The target is an anti-sigma factor NepR domain-containing protein from Bradyrhizobium.

Target sequence: MNQDDDHELEEMFVGEMTEGYLDGRKEDSPEPSANRSQSYCHGFANGRDDLAKSPRLPAFMLRILAELAIKEDVRKLRAGRLH

Starting antibody Fv, numbered sequentially along each chain: VH: QVQLVQSGAEVKKPGASVKVSCKASGYTSITDLINWVRQATGQGLEWMGWMLPSLGRTGYAQKFQGRVTMTRNTSISTAYMELSSLRSEDTAVYYCARFDLLKILYGVDYSDVWGQGTTVTVSS VL: QSVLTQPPSVSAAPGQKVTISCSGSSSNIGSYDVYWYQQLPGTAPKLLIYSNNKRPSGIPDRFSGSKSGTSATLGITGLQTGDEADYYCGTFEDGDDFIVVFGGGTKLTVL

In silico complex, binder last:
Amino acid sequence: MNQDDDHELEEMFVGEMTEGYLDGRKEDSPEPSANRSQSYCHGFANGRDDLAKSPRLPAFMLRILAELAIKEDVRKLRAGRLH
Amino acid sequence: QVQLVQSGAEVKKPGASVKVSCKASGYTSITDLINWVRQATGQGLEWMGWMLPSLGRTGYAQKFQGRVTMTRNTSISTAYMELSSLRSEDTAVYYCARFDLLKILYGVDYSDVWGQGTTVTVSS
Amino acid sequence: QSVLTQPPSVSAAPGQKVTISCSGSSSNIGSYDVYWYQQLPGTAPKLLIYSNNKRPSGIPDRFSGSKSGTSATLGITGLQTGDEADYYCGTFEDGDDFIVVFGGGTKLTVL
């Protein structure tokens, strides 16, 4: 399919990851609902780690998770669009 | 519920190689990380390395670098660990364990899944 | 030579409590979450505690975990004969990618 469309979708999910991070930095933000993207949830977890000043996973694992979260969100969105 | 089923016991001579398989039954996730851990009789757990099947990436513990190769065949949901130049001290039970990186990060209902173990005996 | 130090064995009577220590450094326990595994005789390890103090579904609340500085502790109350097992702490270190490190294990005997 069109790889230029994948790049645009990936940038959208980078935006959701940033939103999640900012929300995770706020003590009273609720835990992400099941409807939130994996990109949002990854960002939220990183925000929680920074808020607590207590990393839970090595940075390498977090970078892999970010890459996989975005790819999975793009995959799921395209699968829904094929309906 | 995912299960990991490993290949059967192996008896090898020094200098040979062994390849242990680890097949996932049930749904797997792109975020599944497969770790290989071994345990000699009466000894503790020894981490050998990791494999990320979705991207085919690996990392090996320094002790095993140069002797271990971890691979996968995604079409049959199977990971492999091959250890070469076997010695008697390689006699152990070899485990594969799936860590769900996404569930680790979120902290919700986290669990890992371990294979049943594969006994490898190296003797002359 | 384990990166993380655990006592080799502990024992207590049924109904009592026991603690198992895990001593590391700033490069492992001081940096990353601690995990505890139970290994019943002849079986694969099973996750008992994750993220320092959280229990997977199905693990009773008589198992608890804590972490302070570069040390972690597993607590078991209301000991049962079925708790007789080996217990391992685990965590991470930085490497080229990452490294998983384990304690040497603690054999719990319930007398």

All structures and binding effects here are model predictions, so experiments might show something different.

Round 1 is heavy L101I/light F98V. Heavy Leu101 rests on target Met61 and Leu65, and light Phe98 on target Pro58, Phe60 and Met61. In this binder, the pair reduces predicted binding, so the starting design remains the parent, meaning the best so far. No reliable pose emerges, though both β-branched replacements may fit this hydrophobic patch less well.

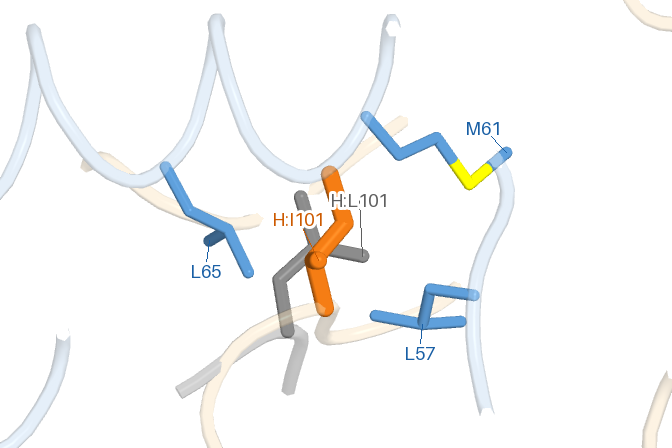
Heavy L101I near target Leu57, Met61 and Leu65, with the old side chain gray, the new one orange and target residues blue. Here and below, any dashes link polar atoms that lie close in one sampled model; the text follows the consensus of the predictions, so the two can differ.

Round 2 is heavy L102E/light D97T. Heavy Leu102 grazes target Leu65, and light Asp97 lies against target Phe60. The computed verdict is beneficial, and both replacements enter the parent. Glu102 only brushes target Gln38 and Leu65, while Thr97 keeps the Phe60 contact. Removing a charge beside that ring may help, but neither change is tested alone.

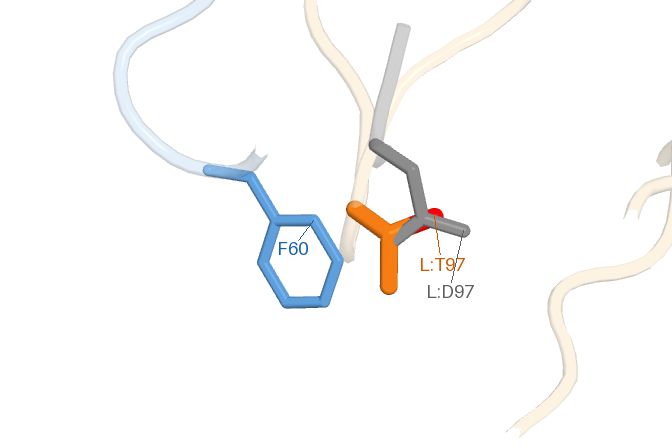
Light D97T beside target Phe60.

Round 3, light D33E, lengthens an aspartate that touches target Arg56 and shares a backbone hydrogen bond with it. The variant shows essentially no change in predicted affinity and is dropped. Glu33 forms a salt bridge to Arg56, perhaps offset by losing the backbone bond and light Phe92's contact with target Leu57.

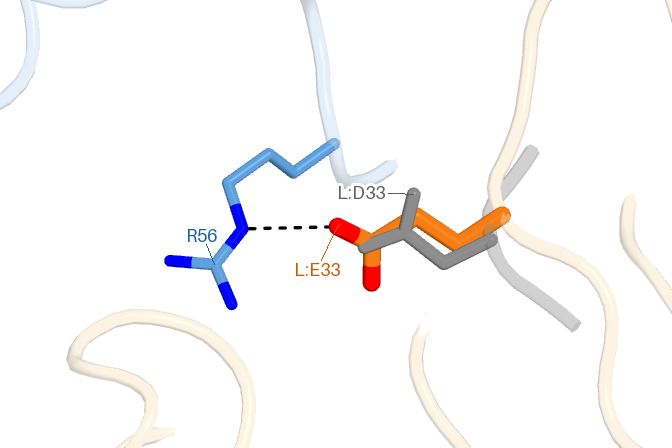
Light D33E beside target Arg56.

Round 4, light F92Y, adds a hydroxyl to a ring lying against target Leu57, Pro58 and Met61. It yields a binder predicted to match the parent, which stays. Tyr92 touches the same residues, suggesting that the ring does the work.

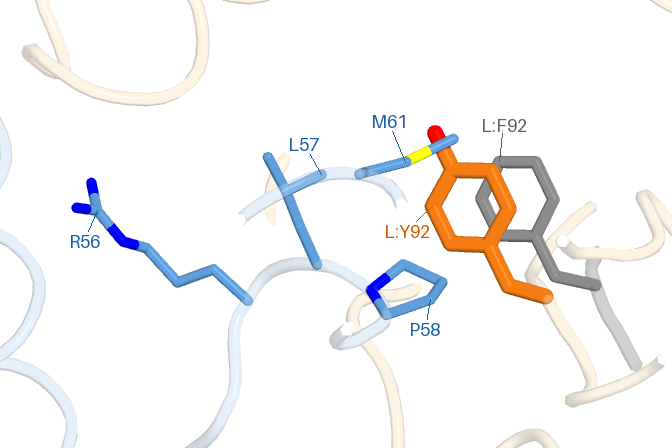
Light F92Y with target Arg56, Leu57, Pro58 and Met61.

Round 5 is heavy T31Y, in CDR-H1, where threonine meets target Leu65 and Leu68. Predicted affinity increases, and the replacement is kept. Tyr31 holds both leucines and hydrogen-bonds to target Gln38, so its greater reach probably helps. Nearby, heavy Leu33 and Trp50 pick up target Met61, and heavy Leu101 gains target Leu57, though some contacts disappear, including heavy Leu52's with Leu68.

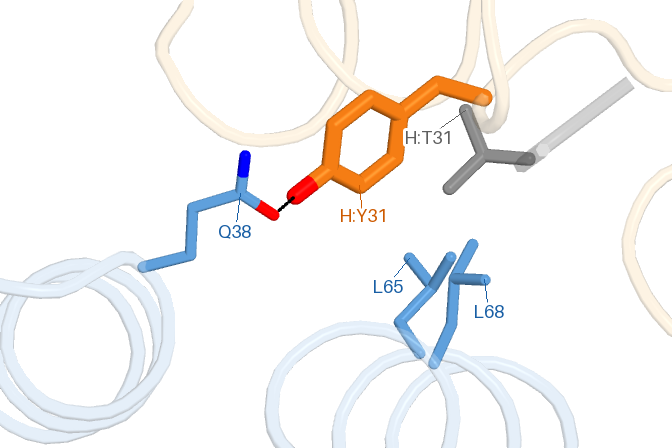
Heavy T31Y with target Gln38, Leu65 and Leu68.

Round 6, heavy S54I, replaces a CDR-H2 serine that hardly reaches target Leu68. The prediction is no real effect, so serine stays. Ile54 does settle against Leu68, but more hydrophobic contact here apparently adds little.

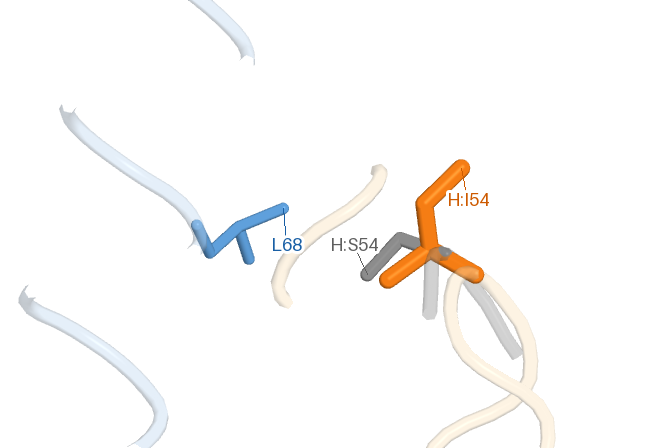
Heavy S54I beside target Leu68.

Round 7 is light T97W/F98W, in CDR-L3. In the parent, Thr97 touches target Phe60, and Phe98 covers target Pro58 and Met61. The pair sharply reduces predicted binding and is discarded. Trp98 reaches all of those residues, but Trp97 finds no stable contact, and heavy Leu33 and Leu101 lose target Met61 and Leu57, respectively. Adjacent indoles may be bulky enough to shift the fit.

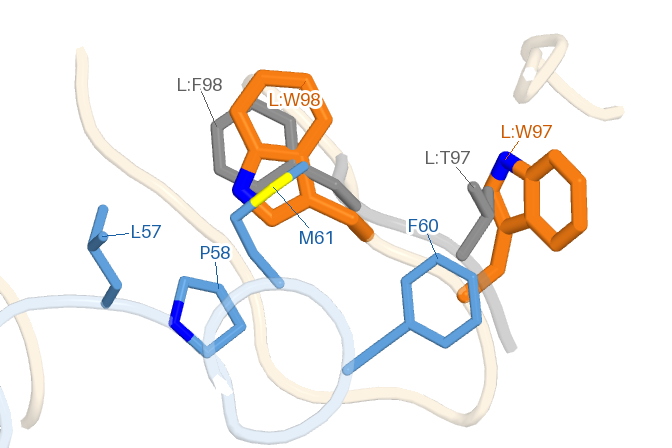
Light T97W/F98W with target Leu57, Pro58, Phe60 and Met61.

Round 8 is heavy I30D/light D96G. Heavy Ile30 sits on target Leu68 and Glu72, while light Asp96 skims target Phe60. The computed verdict is inconsequential, and the parent stands. Asp30 keeps Leu68 but puts a negative charge near Glu72, and Gly96 remains marginal. Either both positions are tolerant or the effects cancel.

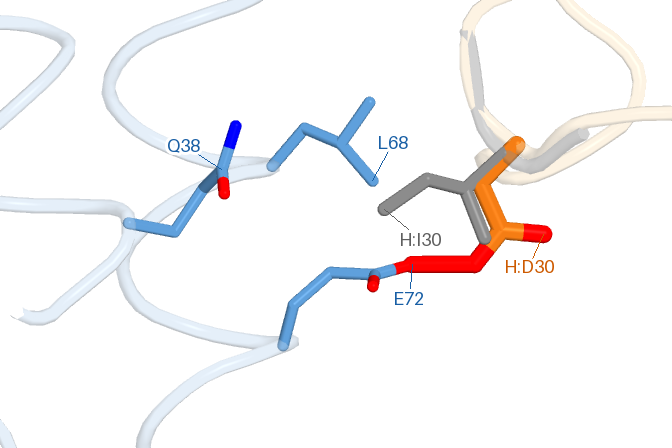
Heavy I30D with target Gln38, Leu68 and Glu72.

Round 9, heavy L101R, changes the CDR-H3 leucine nestled among target Leu57, Met61 and Leu65. The variant shows a large loss in predicted affinity and is rejected. It has no dependable pose, but the likely problem is burying a long, charged side chain among nonpolar ones.

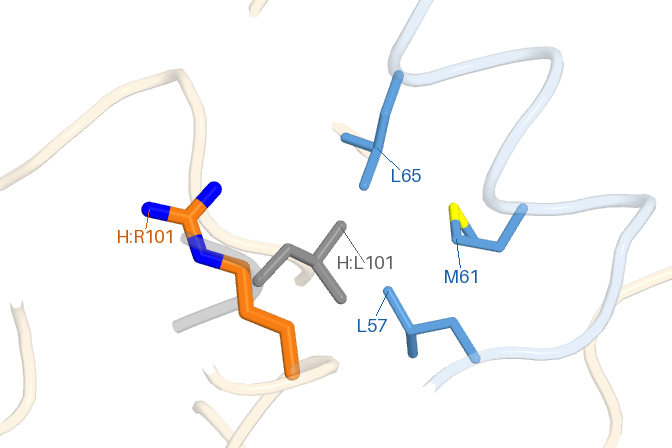
Heavy L101R, overlaid on the parent's pose, with target Leu57, Met61 and Leu65.

Round 10 is heavy I30D/R57K. Ile30 touches target Leu68 and Glu72, and Arg57 forms a salt bridge with target Glu67, close to target Lys71. The pair yields a binder predicted to be looser, so neither is kept. Lys57 preserves the bridge, but Asp30 scarcely reaches Leu68, and heavy-chain packing on target Met61 and Leu57 thins. Round 8 casts some suspicion on the lysine, without isolating it.

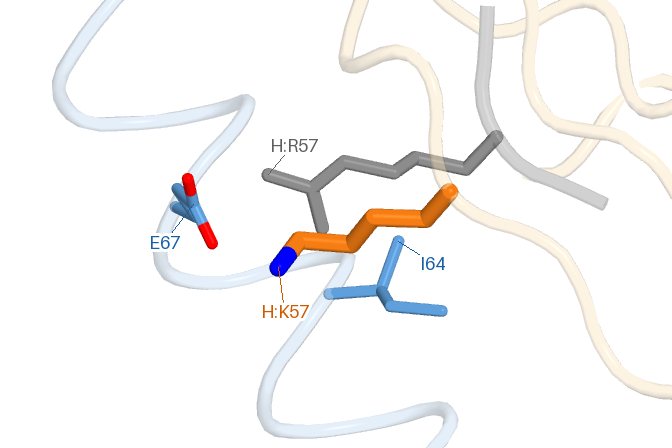
Heavy R57K with target Ile64 and Glu67.

Round 11 is heavy L33P/I104V. Leu33 contacts target Met61, and Ile104 contacts target Leu57. Predicted affinity decreases steeply, leaving the parent in place. The complex cannot be modelled with confidence. Proline may distort CDR-H1, and the shorter valine may give up packing.

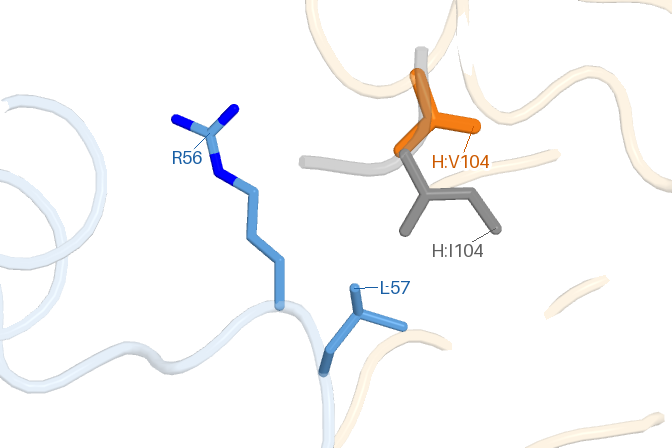
Heavy I104V, overlaid on the parent's pose, with target Arg56 and Leu57.

Round 12 is heavy L105F/light T97Y. Heavy Leu105 touches target Ala45 and makes a backbone hydrogen bond to target Arg56, while light Thr97 meets target Phe60. No net effect is predicted, and neither is retained. Those contacts survive, and Phe105 adds target His42, Asn46, Leu57, Leu62 and Leu65. Lost packing by heavy Leu33, Trp50 and Leu101 may cancel the benefit.

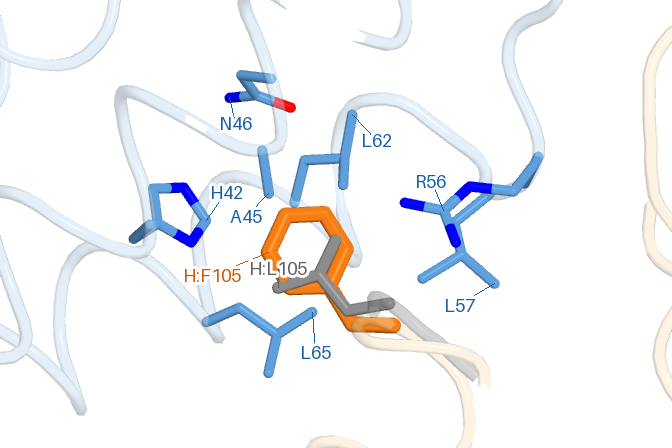
Heavy L105F among target His42, Ala45, Asn46, Arg56, Leu57, Leu62 and Leu65.

Round 13 is heavy L105M/light D33G. Heavy Leu105 again starts from target Ala45 and Arg56, and light Asp33 by now has no persistent contact. Together they boost predicted binding and are carried forward. Met105 keeps the backbone bond and lies against target Ala45, Arg56, Leu62 and Leu65, while heavy Tyr106 gains a hydrogen bond to target His42. Flexible methionine may fill this pocket without displacing its neighbors, although Gly33, also without lasting contact, could contribute indirectly.

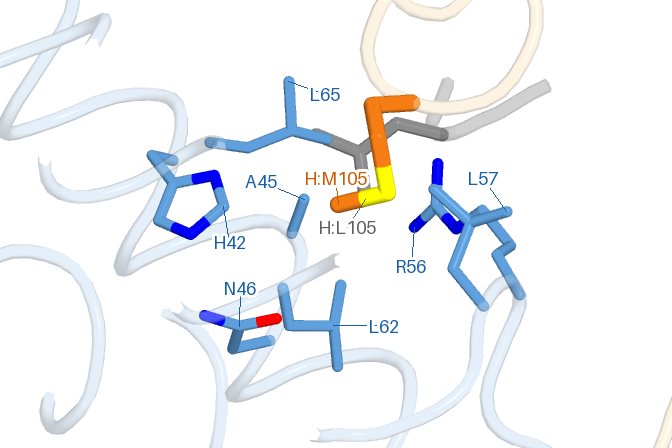
Heavy L105M among target His42, Ala45, Asn46, Arg56, Leu57, Leu62 and Leu65.

Round 14 is heavy L55Y/L101I. Leu55 leans on target Leu68, and Leu101 on target Leu57, Met61 and Leu65. The computed verdict is strongly detrimental, and both are dropped. Tyr55 keeps Leu68 and hydrogen-bonds to target Lys71, but Ile101 retains only Leu65. Taken with round 1, this suggests that leucine's shape matters at heavy 101, though isoleucine is not tried alone.

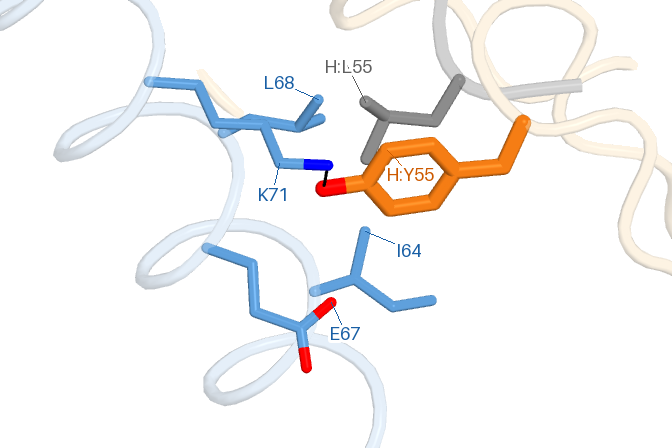
Heavy L55Y with target Ile64, Glu67, Leu68 and Lys71.

Round 15, heavy L55D, puts an acid in place of the leucine on target Leu68. The variant shows a loss in predicted affinity, so leucine stays. Asp55 gives up that contact and sits near target Glu67, probably adding repulsion to the lost packing.

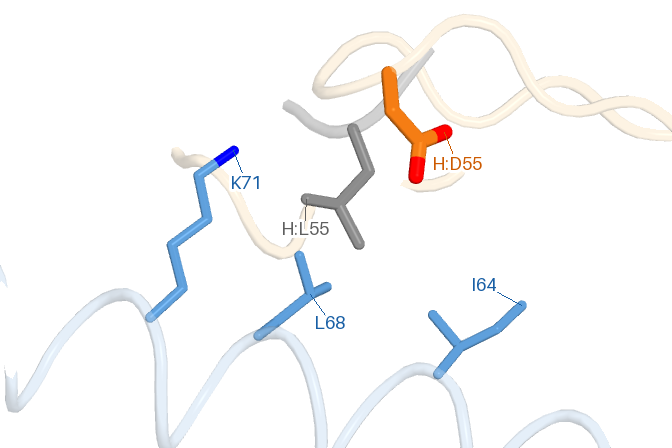
Heavy L55D with target Ile64, Leu68 and Lys71.

Round 16, heavy L33K, changes a leucine touching target Met61. It yields a binder predicted to be much looser and is rejected. Lys33 still reaches Met61, but heavy Leu101 loses both Met61 and target Leu65. The charge seems to disrupt the surrounding hydrophobic cluster.

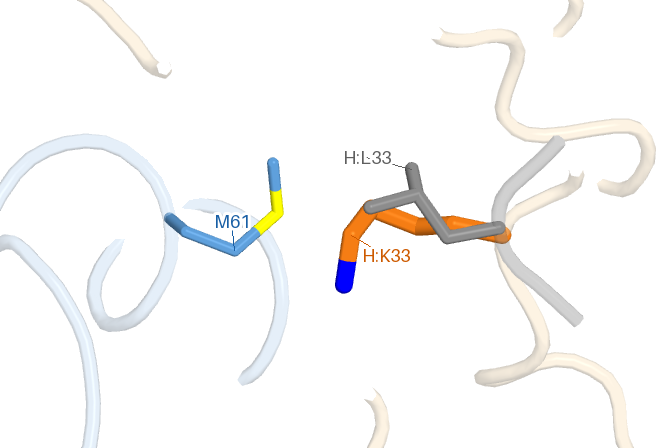
Heavy L33K beside target Met61.

Round 17 is light Y32R/D96T. Tyr32 lies along target Pro55, Leu57 and Pro58, and Asp96 just grazes target Phe60. Predicted affinity decreases, and the parent is unchanged. Arg32 only skims the target loop, while Thr96 makes no consistent contact. Losing an aromatic face against the prolines is the likelier cause.

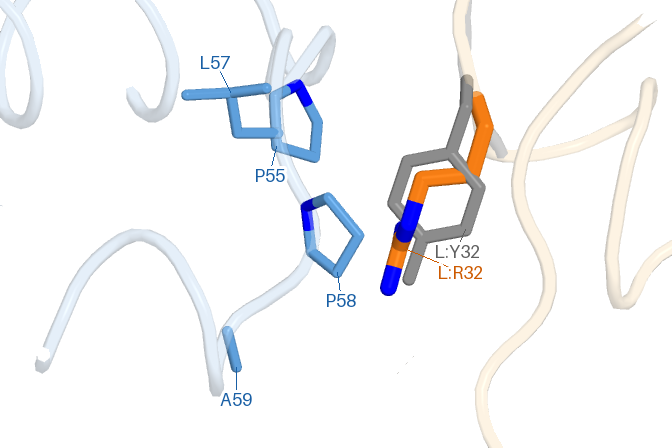
Light Y32R with target Pro55, Leu57, Pro58 and Ala59.

Round 18 is light G33I/F92V. Gly33 has no settled contact, while Phe92 rests on target Leu57 and Pro58. The prediction is unfavorable, and neither is kept. Ile33 gains target Arg56, but Val92 holds only Pro58, and heavy Leu33 and Trp50 lose target Met61. Valine may be too small, or isoleucine may nudge the target aside.

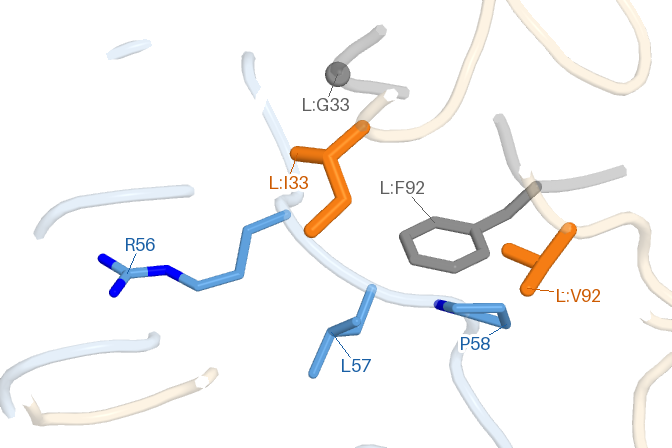
Light G33I/F92V with target Arg56, Leu57 and Pro58.

The best design is the round 13 parent, carrying heavy T31Y/L102E/L105M and light D33G/D97T. It is predicted to bind far better than the start, with a confidently modelled interface.

Final sequence: VH: QVQLVQSGAEVKKPGASVKVSCKASGYTSIYDLINWVRQATGQGLEWMGWMLPSLGRTGYAQKFQGRVTMTRNTSISTAYMELSSLRSEDTAVYYCARFDLEKIMYGVDYSDVWGQGTTVTVSS VL: QSVLTQPPSVSAAPGQKVTISCSGSSSNIGSYGVYWYQQLPGTAPKLLIYSNNKRPSGIPDRFSGSKSGTSATLGITGLQTGDEADYYCGTFEDGDTFIVVFGGGTKLTVL

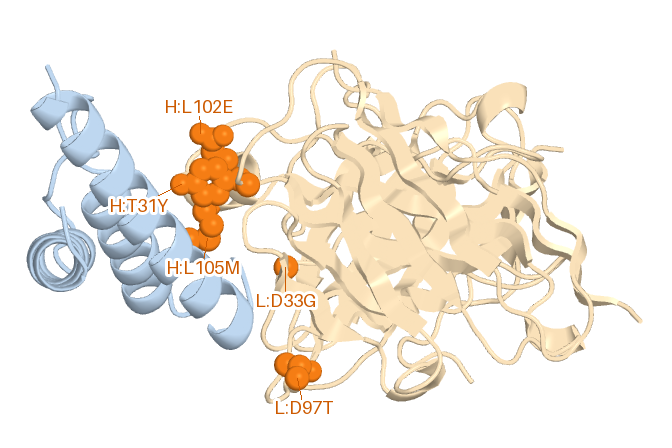
The final complex, with the target pale blue, the binder pale orange and side chains that differ from the start as orange spheres.

The predictions favor well-fitted, uncharged side chains over the target's Leu57, Pro58, Phe60, Met61 and Leu65. That means leucine at heavy 33 and 101, surrounded by heavy Trp50 and Ile104 and aromatic rings at light 32, 92 and 98. Along the target helix, they favor tyrosine at heavy 31, the only gain traced to a single replacement, with heavy Leu55 on target Leu68 and heavy Arg57 opposite target Glu67. Flexible, nonpolar heavy Met105 and small, neutral light Thr97 also suit the site, though they share credit with light Gly33 and heavy Glu102, respectively.

They argue against positive charge at heavy 33 or 101 and an acid at heavy 55. Paired replacements also caution against isoleucine at heavy 101, proline at heavy 33, twin tryptophans at light 97 and 98, and removing the light-chain rings. Extra contacts alone often leave predicted binding no better, especially when the central hydrophobic packing loosens in exchange.